User: The target is a Bacteroidota protein containing a polymerase nucleotidyl transferase domain. Its sequence is: MIGKELANNIIEVLLPYMPSKIGIFGSYARNENKEGSDLDILISLKKPISLLKLVQLQQTLTDDLGIPVDLVTENSLKNPRLKQFIYHDLVTIYNEEE

The starting nanobody is: QVQLQESGGGLVQPGGSLRLSCAASGDISNIPLMGWYRQAPGHQRELVAVKSTRKYAFYTESVKGRFTISRDNARKMVYLQMNSLKPEDTAVYYCNATTLVESGGHYRVKHYWGQGTQVTVSS

The two are predicted to dock like this:
């Protein structure tokens, strides 16, 4: 489970885009992260945003957190096996319906 | 827990300016987002602008370039400077604080709202 301070830093950048869900996957979600690990974030958006905006948000998070961030939209997941793997590890930060 | 009190609403002509203020009851330095929503009659409440604890600010498209949000953690104040006001800006404006609360092994978003202040831009 990620700490509240990290969760706060994530939502202050992403929540204004009205996501339905924000979660962490990968090594941070499994508590296997080491120095230099990427923070893998899954975001589900009610309205699509441009690729340019997505890249800008990823960079803002990287700058603010001081760690590499990989920001993935749910809509971009086309491989069903990868999608199931991500959801198996997913630690939800925000879910508007739960 | 935080209580929010808005002030500065009123009636203005198109093209005019207003400055909204929001006073918070406690420390806001760790509240991830503070800002303003608005609700016009017959519409859903919509986000107008929010300010993070850092330099990041978000504005809805219809107000970019006209509205400026600022946040003064030391004075526990959040401001919305509204310039070049248009009739479509007419709404009740609500101060908002958005926080995370732990629940069942994850976080939930919790909103704190002020009572609202009316802004009317006469056509």
């Amino acid at each position: 489970m990620i700490g509240k301070e990290l969760a706060n830093n994530i939502i202050e950048v992403l929540l204004p885009y009205m996501p339905s869900k924000i979660g962490i996957f990968g090594s941070y979600a499994r508590n296997e992260n080491k120095e230099g690990s990427d923070l893998d974030i899954l975001i589900s958006l009610k309205k699509p945003i441009s690729l340019l905006k997505l890249v800008q948000l990823q960079q803002t998070l990287t700058d603010d957190l001081g760690i590499p961030v990989d920001l993935v939209t749910e809509n971009s997941l086309k491989n069903p096996r990868l999608k199931q793997f991500i959801y198996h590890d997913l630690v939800t930060i925000y879910n508007e319906e739960e | 827990q935080v209580q929010l009190q808005e002030s500065g609403g009123g009636l203005v002509q198109p093209g005019g300016s207003l400055r909204l203020s929001c006073a918070a009851s406690g420390d806001i330095s760790n509240i991830p987002l503070m800002g303003w929503y608005r609700q016009a009659p017959g519409h859903q409440r919509e986000l107008v602008a929010v300010k993070s604890t850092r330099k990041y600010a978000f504005y809805t498209e219809s107000v970019k370039g006209r509205f400026t949000i600022s946040r003064d953690n030391a004075r526990k104040m959040v401001y919305l400077q509204m310039n070049s006001l248009k009739p479509e800006d007419t709404a009740v404006y609500y101060c908002n604080a958005t926080t995370l609360v732990e629940s069942g092994g994850h976080y939930r978003v919790k909103h704190y709202w002020g009572q609202g202040t009316q802004v009317t831009v006469s056509s």

Where does it sit?

Expert: It covers a helical face of the target around Glu12, the loop at Pro16, and the C-terminal strand and tail around Tyr94. Numbering is sequential along each chain, not by antibody convention. All structures and binding outcomes here are computed predictions, not measurements.

User: Call the best design so far the template. What does the mutation Val109Pro do in CDR3?

Expert: This candidate is predicted to bind more tightly and becomes the template. Valine touches target Leu15 and Tyr94; proline keeps Tyr94 and trades Leu15 for Glu96. Binder Leu100 also reaches Tyr94, so the rigid ring may settle the loop against the target's strand.

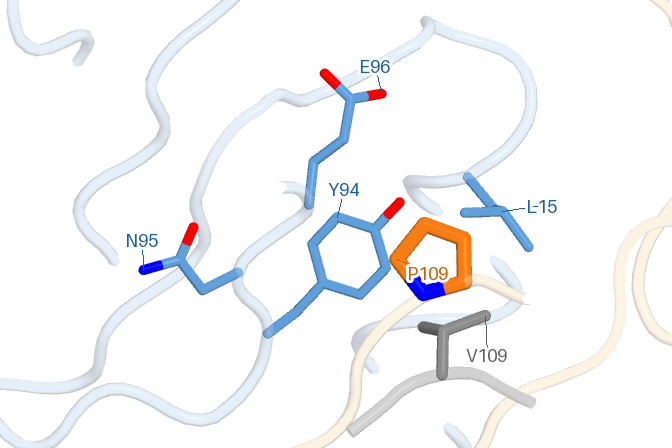
Val109Pro beside target Leu15, Tyr94 and Glu96, with the old side chain gray, the new orange and the target blue. The close-ups each come from a single predicted structure, whose polar contacts are dashed; only those that persist from model to model count as bonds in the text.

User: What about Leu33Phe in CDR1?

Expert: It ranks far lower. Leucine rests against target Leu15 and Pro16, whereas phenylalanine leaves Pro16 for Glu12. The ring probably fits this hydrophobic patch poorly.

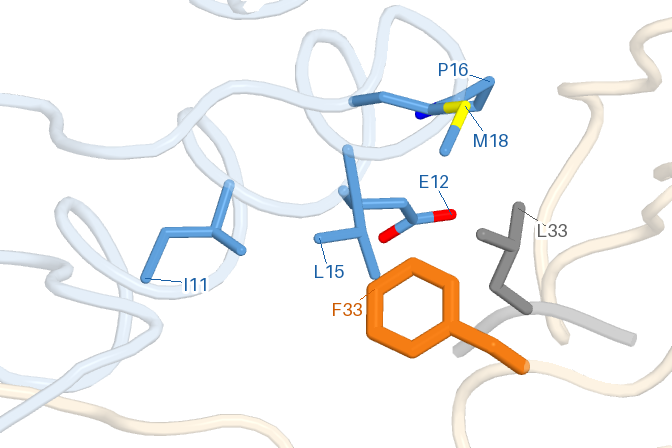
Leu33Phe with target Glu12, Leu15 and Pro16.

User: And Pro32Ala, Ser52Asp and Leu100Ile, one in each CDR?

Expert: Together they are predicted to weaken binding greatly. Position 32 stays marginal, isoleucine swaps target Tyr94 for Leu15, and aspartate meets target Pro16 while binder Val50 and Phe58 lose it. A negative charge near target Glu12 may be unfavorable, but no mutation is isolated.

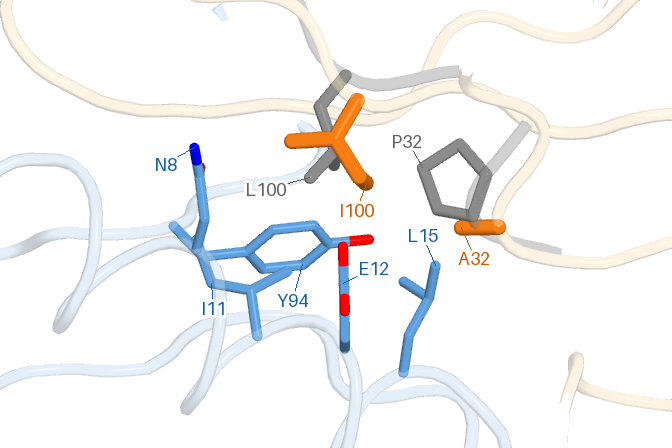
Leu100Ile and Pro32Ala with target Ile11, Leu15 and Tyr94.

User: How does Tyr56Asn in CDR2 fare with Arg108Phe and Pro109Gln in CDR3?

Expert: This candidate is a poorer predicted binder. Tyrosine's packing against target Val13, Thr60 and Asp64 largely disappears with the small asparagine. Phenylalanine spreads along the target's tail and glutamine hydrogen-bonds to its Glu96, though the individual effects cannot be separated.

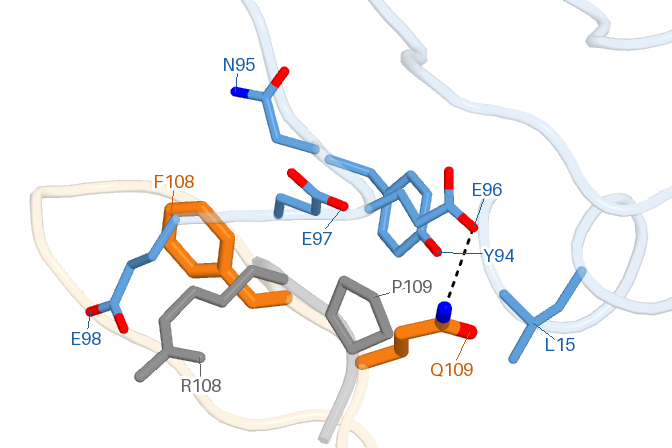
Pro109Gln and Arg108Phe along target Tyr94 through Glu98.

User: What happens with Leu100Tyr?

Expert: It is predicted to bind much more weakly. The side chain keeps target Ile11 but exchanges Tyr94 for Leu15, as isoleucine does. Leucine's shape seems better suited to the space between helix and strand.

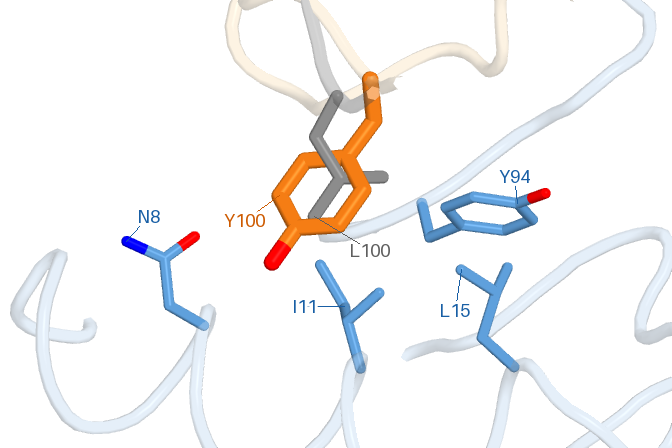
Leu100Tyr among target Ile11, Leu15 and Tyr94.

User: And Leu33Arg?

Expert: The mutation is predicted to be very damaging. Arginine hydrogen-bonds to the backbone of target Leu15 and reaches Met18, but loses Pro16, like phenylalanine. This patch apparently prefers a compact hydrophobic side chain.

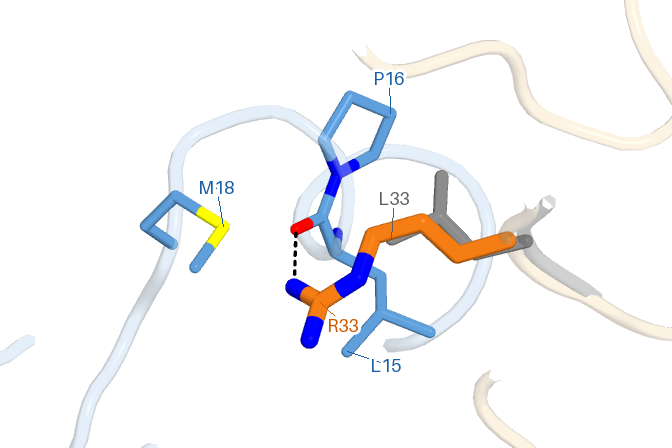
Leu33Arg with target Leu15, Pro16 and Met18.

User: What does Tyr107Val do in CDR3?

Expert: It is predicted to be tolerated, and the template stays. Tyrosine hydrogen-bonds to target Asn8 and lies against Ile11; valine touches Tyr94 instead. Both pair their backbone with target Ile93 and Asn95, which may help hold the loop in place.

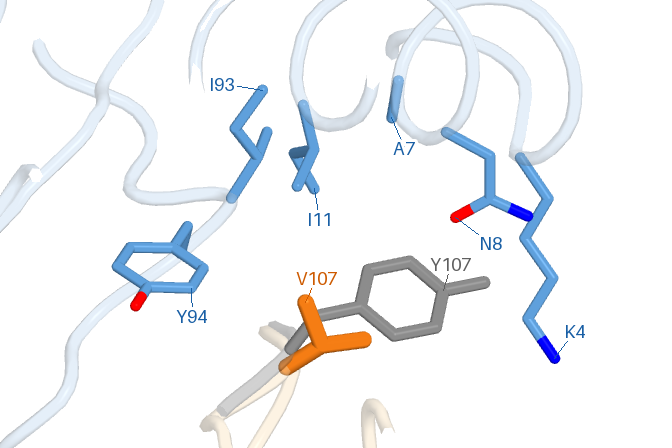
Tyr107Val with target Asn8, Ile11, Ile93 and Tyr94.

User: How about Arg108Trp?

Expert: It ranks lower. Arginine touches target Glu98, while tryptophan covers Asn95 through Glu98, and binder His106 loses its packing and hydrogen bond with Glu98. The bulky ring may disturb how the acidic tail lies.

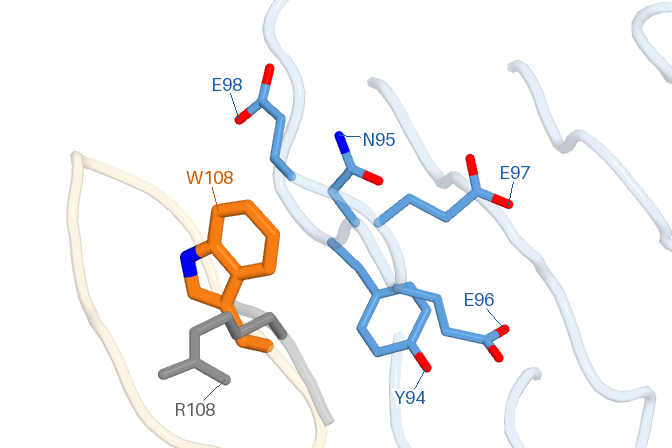
Arg108Trp along target Tyr94 through Glu98.

User: And Arg108Ile?

Expert: Predicted binding is about the same, so arginine stays. Isoleucine also rests on target Glu98, suggesting that positive charge is unnecessary here. Binder His106 loses its hydrogen bond to the Glu98 backbone without evident cost.

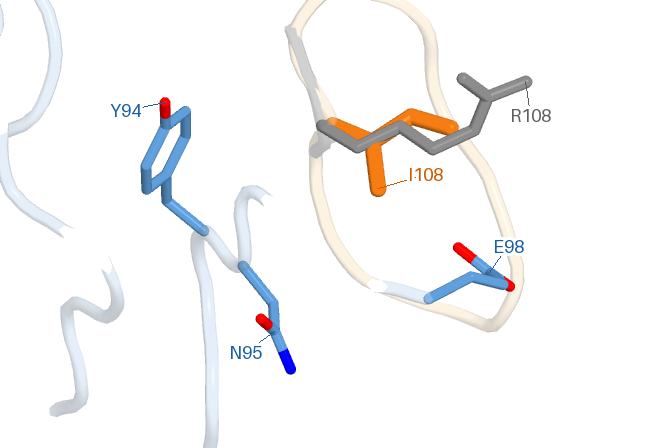
Arg108Ile with target Tyr94, Asn95 and Glu98.

User: What about Ser103Gly in CDR3?

Expert: It ranks level with the template and is not kept. Serine only grazes target Glu98 and glycine makes no steady contact, so there seems little to lose.

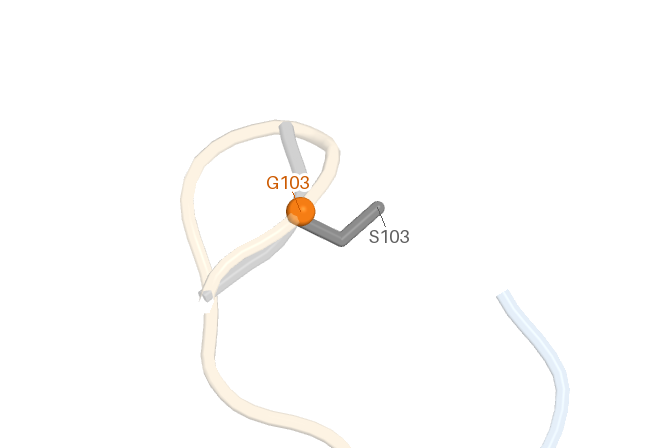
Ser103Gly, with no target residue close enough to draw.

User: How do Tyr56Phe, Ser103Arg and His106Val fare together?

Expert: They are predicted to strengthen binding, and all three enter the template. Phenylalanine retains target Val13, Thr60 and Asp64 without the hydroxyl, while arginine has no steady partner. In CDR3, valine keeps target Thr92 and trades histidine's other contacts for Tyr94. A beta-branched residue may suit this strand pairing, but the credit belongs to the group.

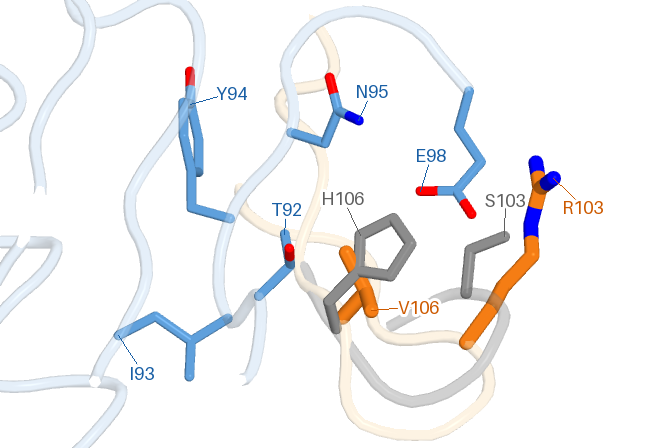
His106Val and Ser103Arg with target Thr92, Tyr94 and Glu98.

User: What does Pro32Asn do?

Expert: It gives a better predicted binder and is carried forward. Proline lies against target Glu12, whereas asparagine merely brushes Leu15. However, binder Ser52 and the Arg54 backbone gain hydrogen bonds to Glu12, so removing proline may let CDR2 engage that carboxylate better.

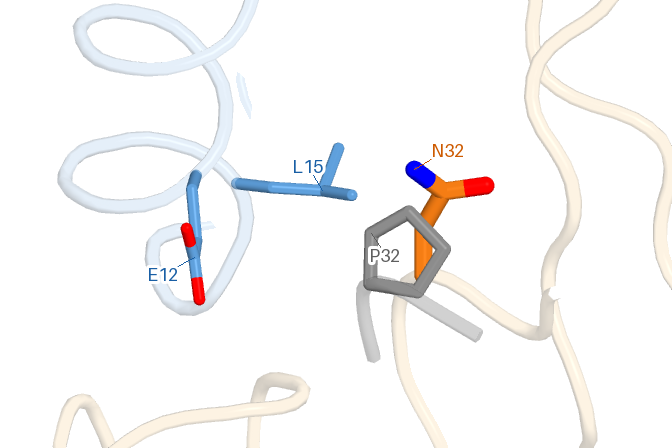
Pro32Asn near target Glu12 and Leu15.

User: And Thr53Arg and Arg54Gly in CDR2, with Arg108Ser?

Expert: The candidate ranks about the same, leaving the template unchanged. Glycine gives up Arg54's salt bridges to target Glu12 and Asp64, but Arg53 replaces threonine's hydrogen bond with salt bridges to target Glu5 and Glu12. Serine hydrogen-bonds to the backbone of the target's tail. One arginine plausibly compensates for the other on this acidic surface.

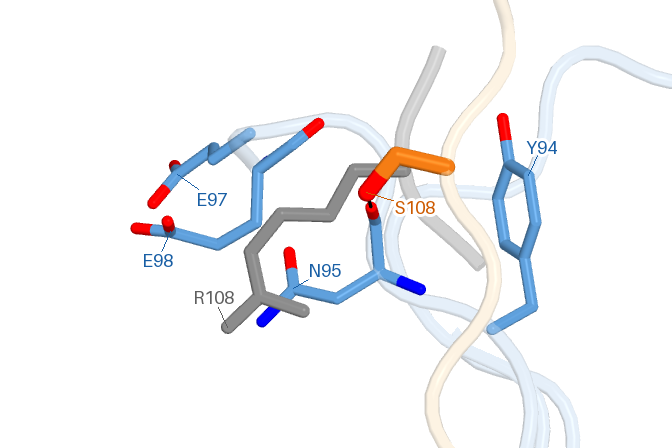
Arg108Ser with target Asn95, Glu97 and Glu98.

User: What happens with Ser52Phe?

Expert: It is predicted to bind more weakly. Phenylalanine contacts target Glu12, Val13 and Thr60, but serine's hydrogen bond to Glu12 disappears, as does that of binder Thr53. The added packing apparently cannot replace those polar contacts.

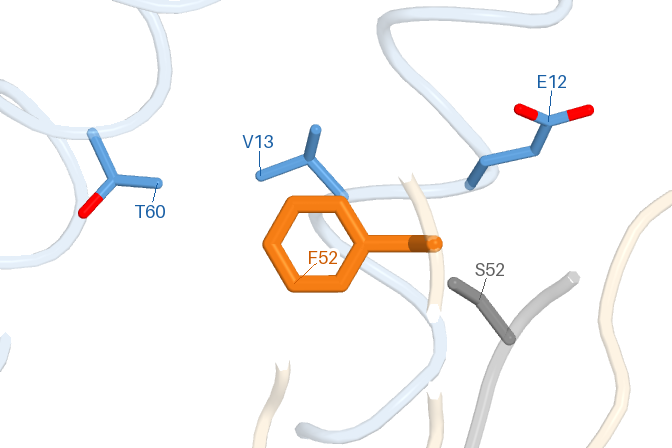
Ser52Phe against target Glu12, Val13 and Thr60.

User: How about Tyr107Ile?

Expert: This mutation is predicted to be damaging. The backbone pairing and contact with target Ile11 survive, but Asn8 is lost, and binder Ser52 and Arg54 lose hydrogen bonds to target Glu12. Valine also loses Asn8 yet is tolerated in an earlier template, so the local contacts do not explain the difference.

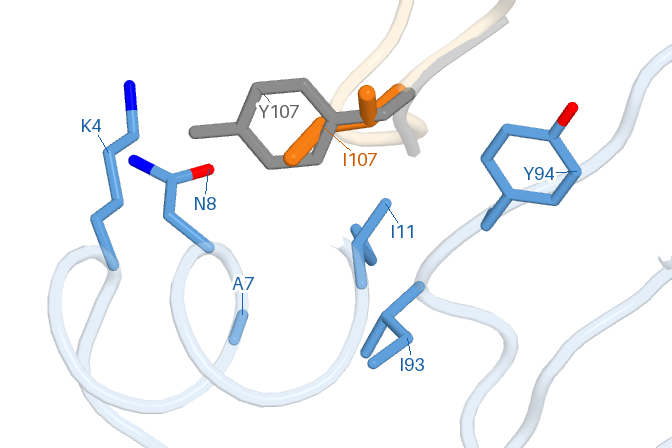
Tyr107Ile with target Asn8, Ile11 and Ile93.

User: And Phe56Val?

Expert: It ranks lower. The ring spans target Glu12, Val13, Thr60 and Asp64, whereas valine reaches only Pro16, and CDR2 again loses hydrogen bonds to Glu12. Covering this surface seems to take an aromatic ring.

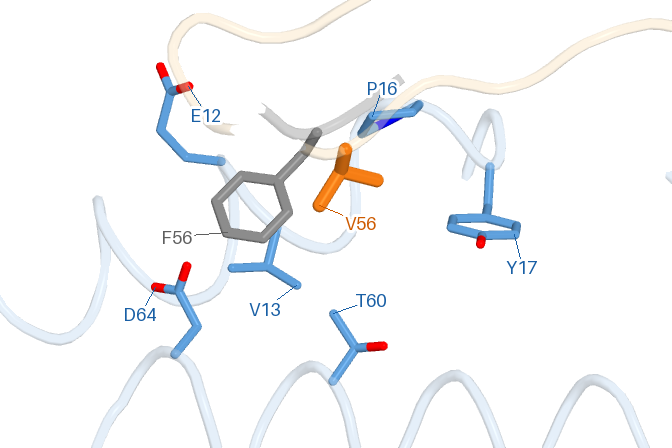
Phe56Val with target Val13, Pro16, Thr60 and Asp64.

User: What about Arg54Lys with Gly105His and Val106Tyr in CDR3?

Expert: The combination is predicted to weaken binding. Lysine loses arginine's salt bridges to target Glu12 and Asp64, position 105 remains peripheral, and tyrosine covers more of the target's strand. The missing bridges are a plausible cause, though the other mutations may contribute.

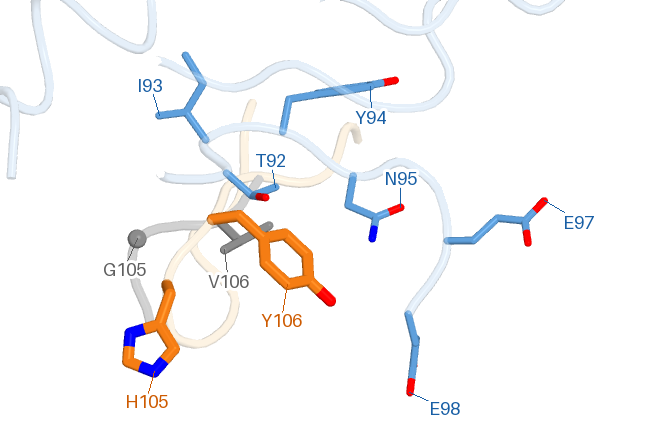
Val106Tyr and Gly105His along target Thr92 through Asn95.

User: What does Thr53Tyr do?

Expert: It is predicted to be tolerated, and threonine stays. Threonine hydrogen-bonds to target Glu12, and tyrosine does so through its backbone, suggesting that the side chain matters little here.

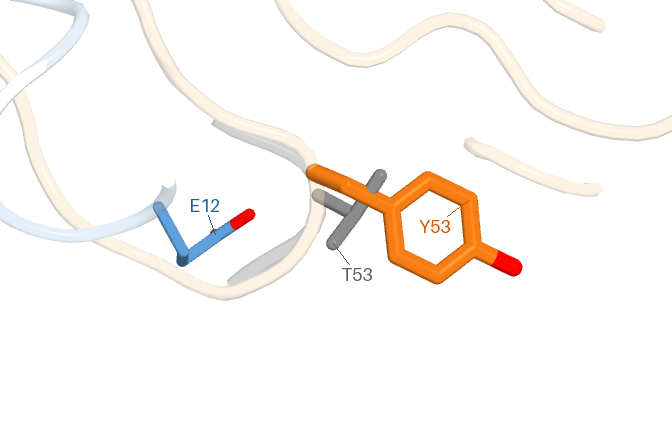
Thr53Tyr beside target Glu12.

User: Which design is best overall?

Expert: The template carrying Pro32Asn, Tyr56Phe, Ser103Arg, His106Val and Val109Pro is predicted to bind far more tightly than the start, with a confidently modeled interface. Its sequence is: QVQLQESGGGLVQPGGSLRLSCAASGDISNINLMGWYRQAPGHQRELVAVKSTRKFAFYTESVKGRFTISRDNARKMVYLQMNSLKPEDTAVYYCNATTLVERGGVYRPKHYWGQGTQVTVSS

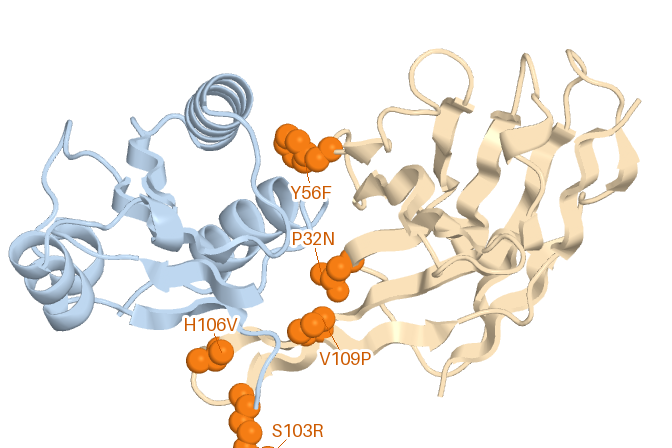
The final complex, with the target pale blue, the binder pale orange and side chains that differ from the start as orange spheres.

User: What does this target want from a binder?

Expert: The predictions favor polar partners around target Glu12, flanked by hydrophobic packing. On the binder, that means a small hydrogen-bonding Ser52, an arginine such as Arg54 for the acidic surface, and an aromatic ring at 56. Leu33, Val50 and Phe58 surround target Pro16, and asparagine is preferred to proline at binder position 32.

In CDR3, they favor Leu100, Val106 and Pro109 around target Tyr94, with the Tyr107 backbone paired to the target's strand. Binder positions 53 and 103 are more permissive, as is 108 apart from aromatic rings.

The predictions argue most strongly against bulkier replacements for the leucines at 33 and 100, and also against a large ring at 52, a small residue at 56 or isoleucine at 107.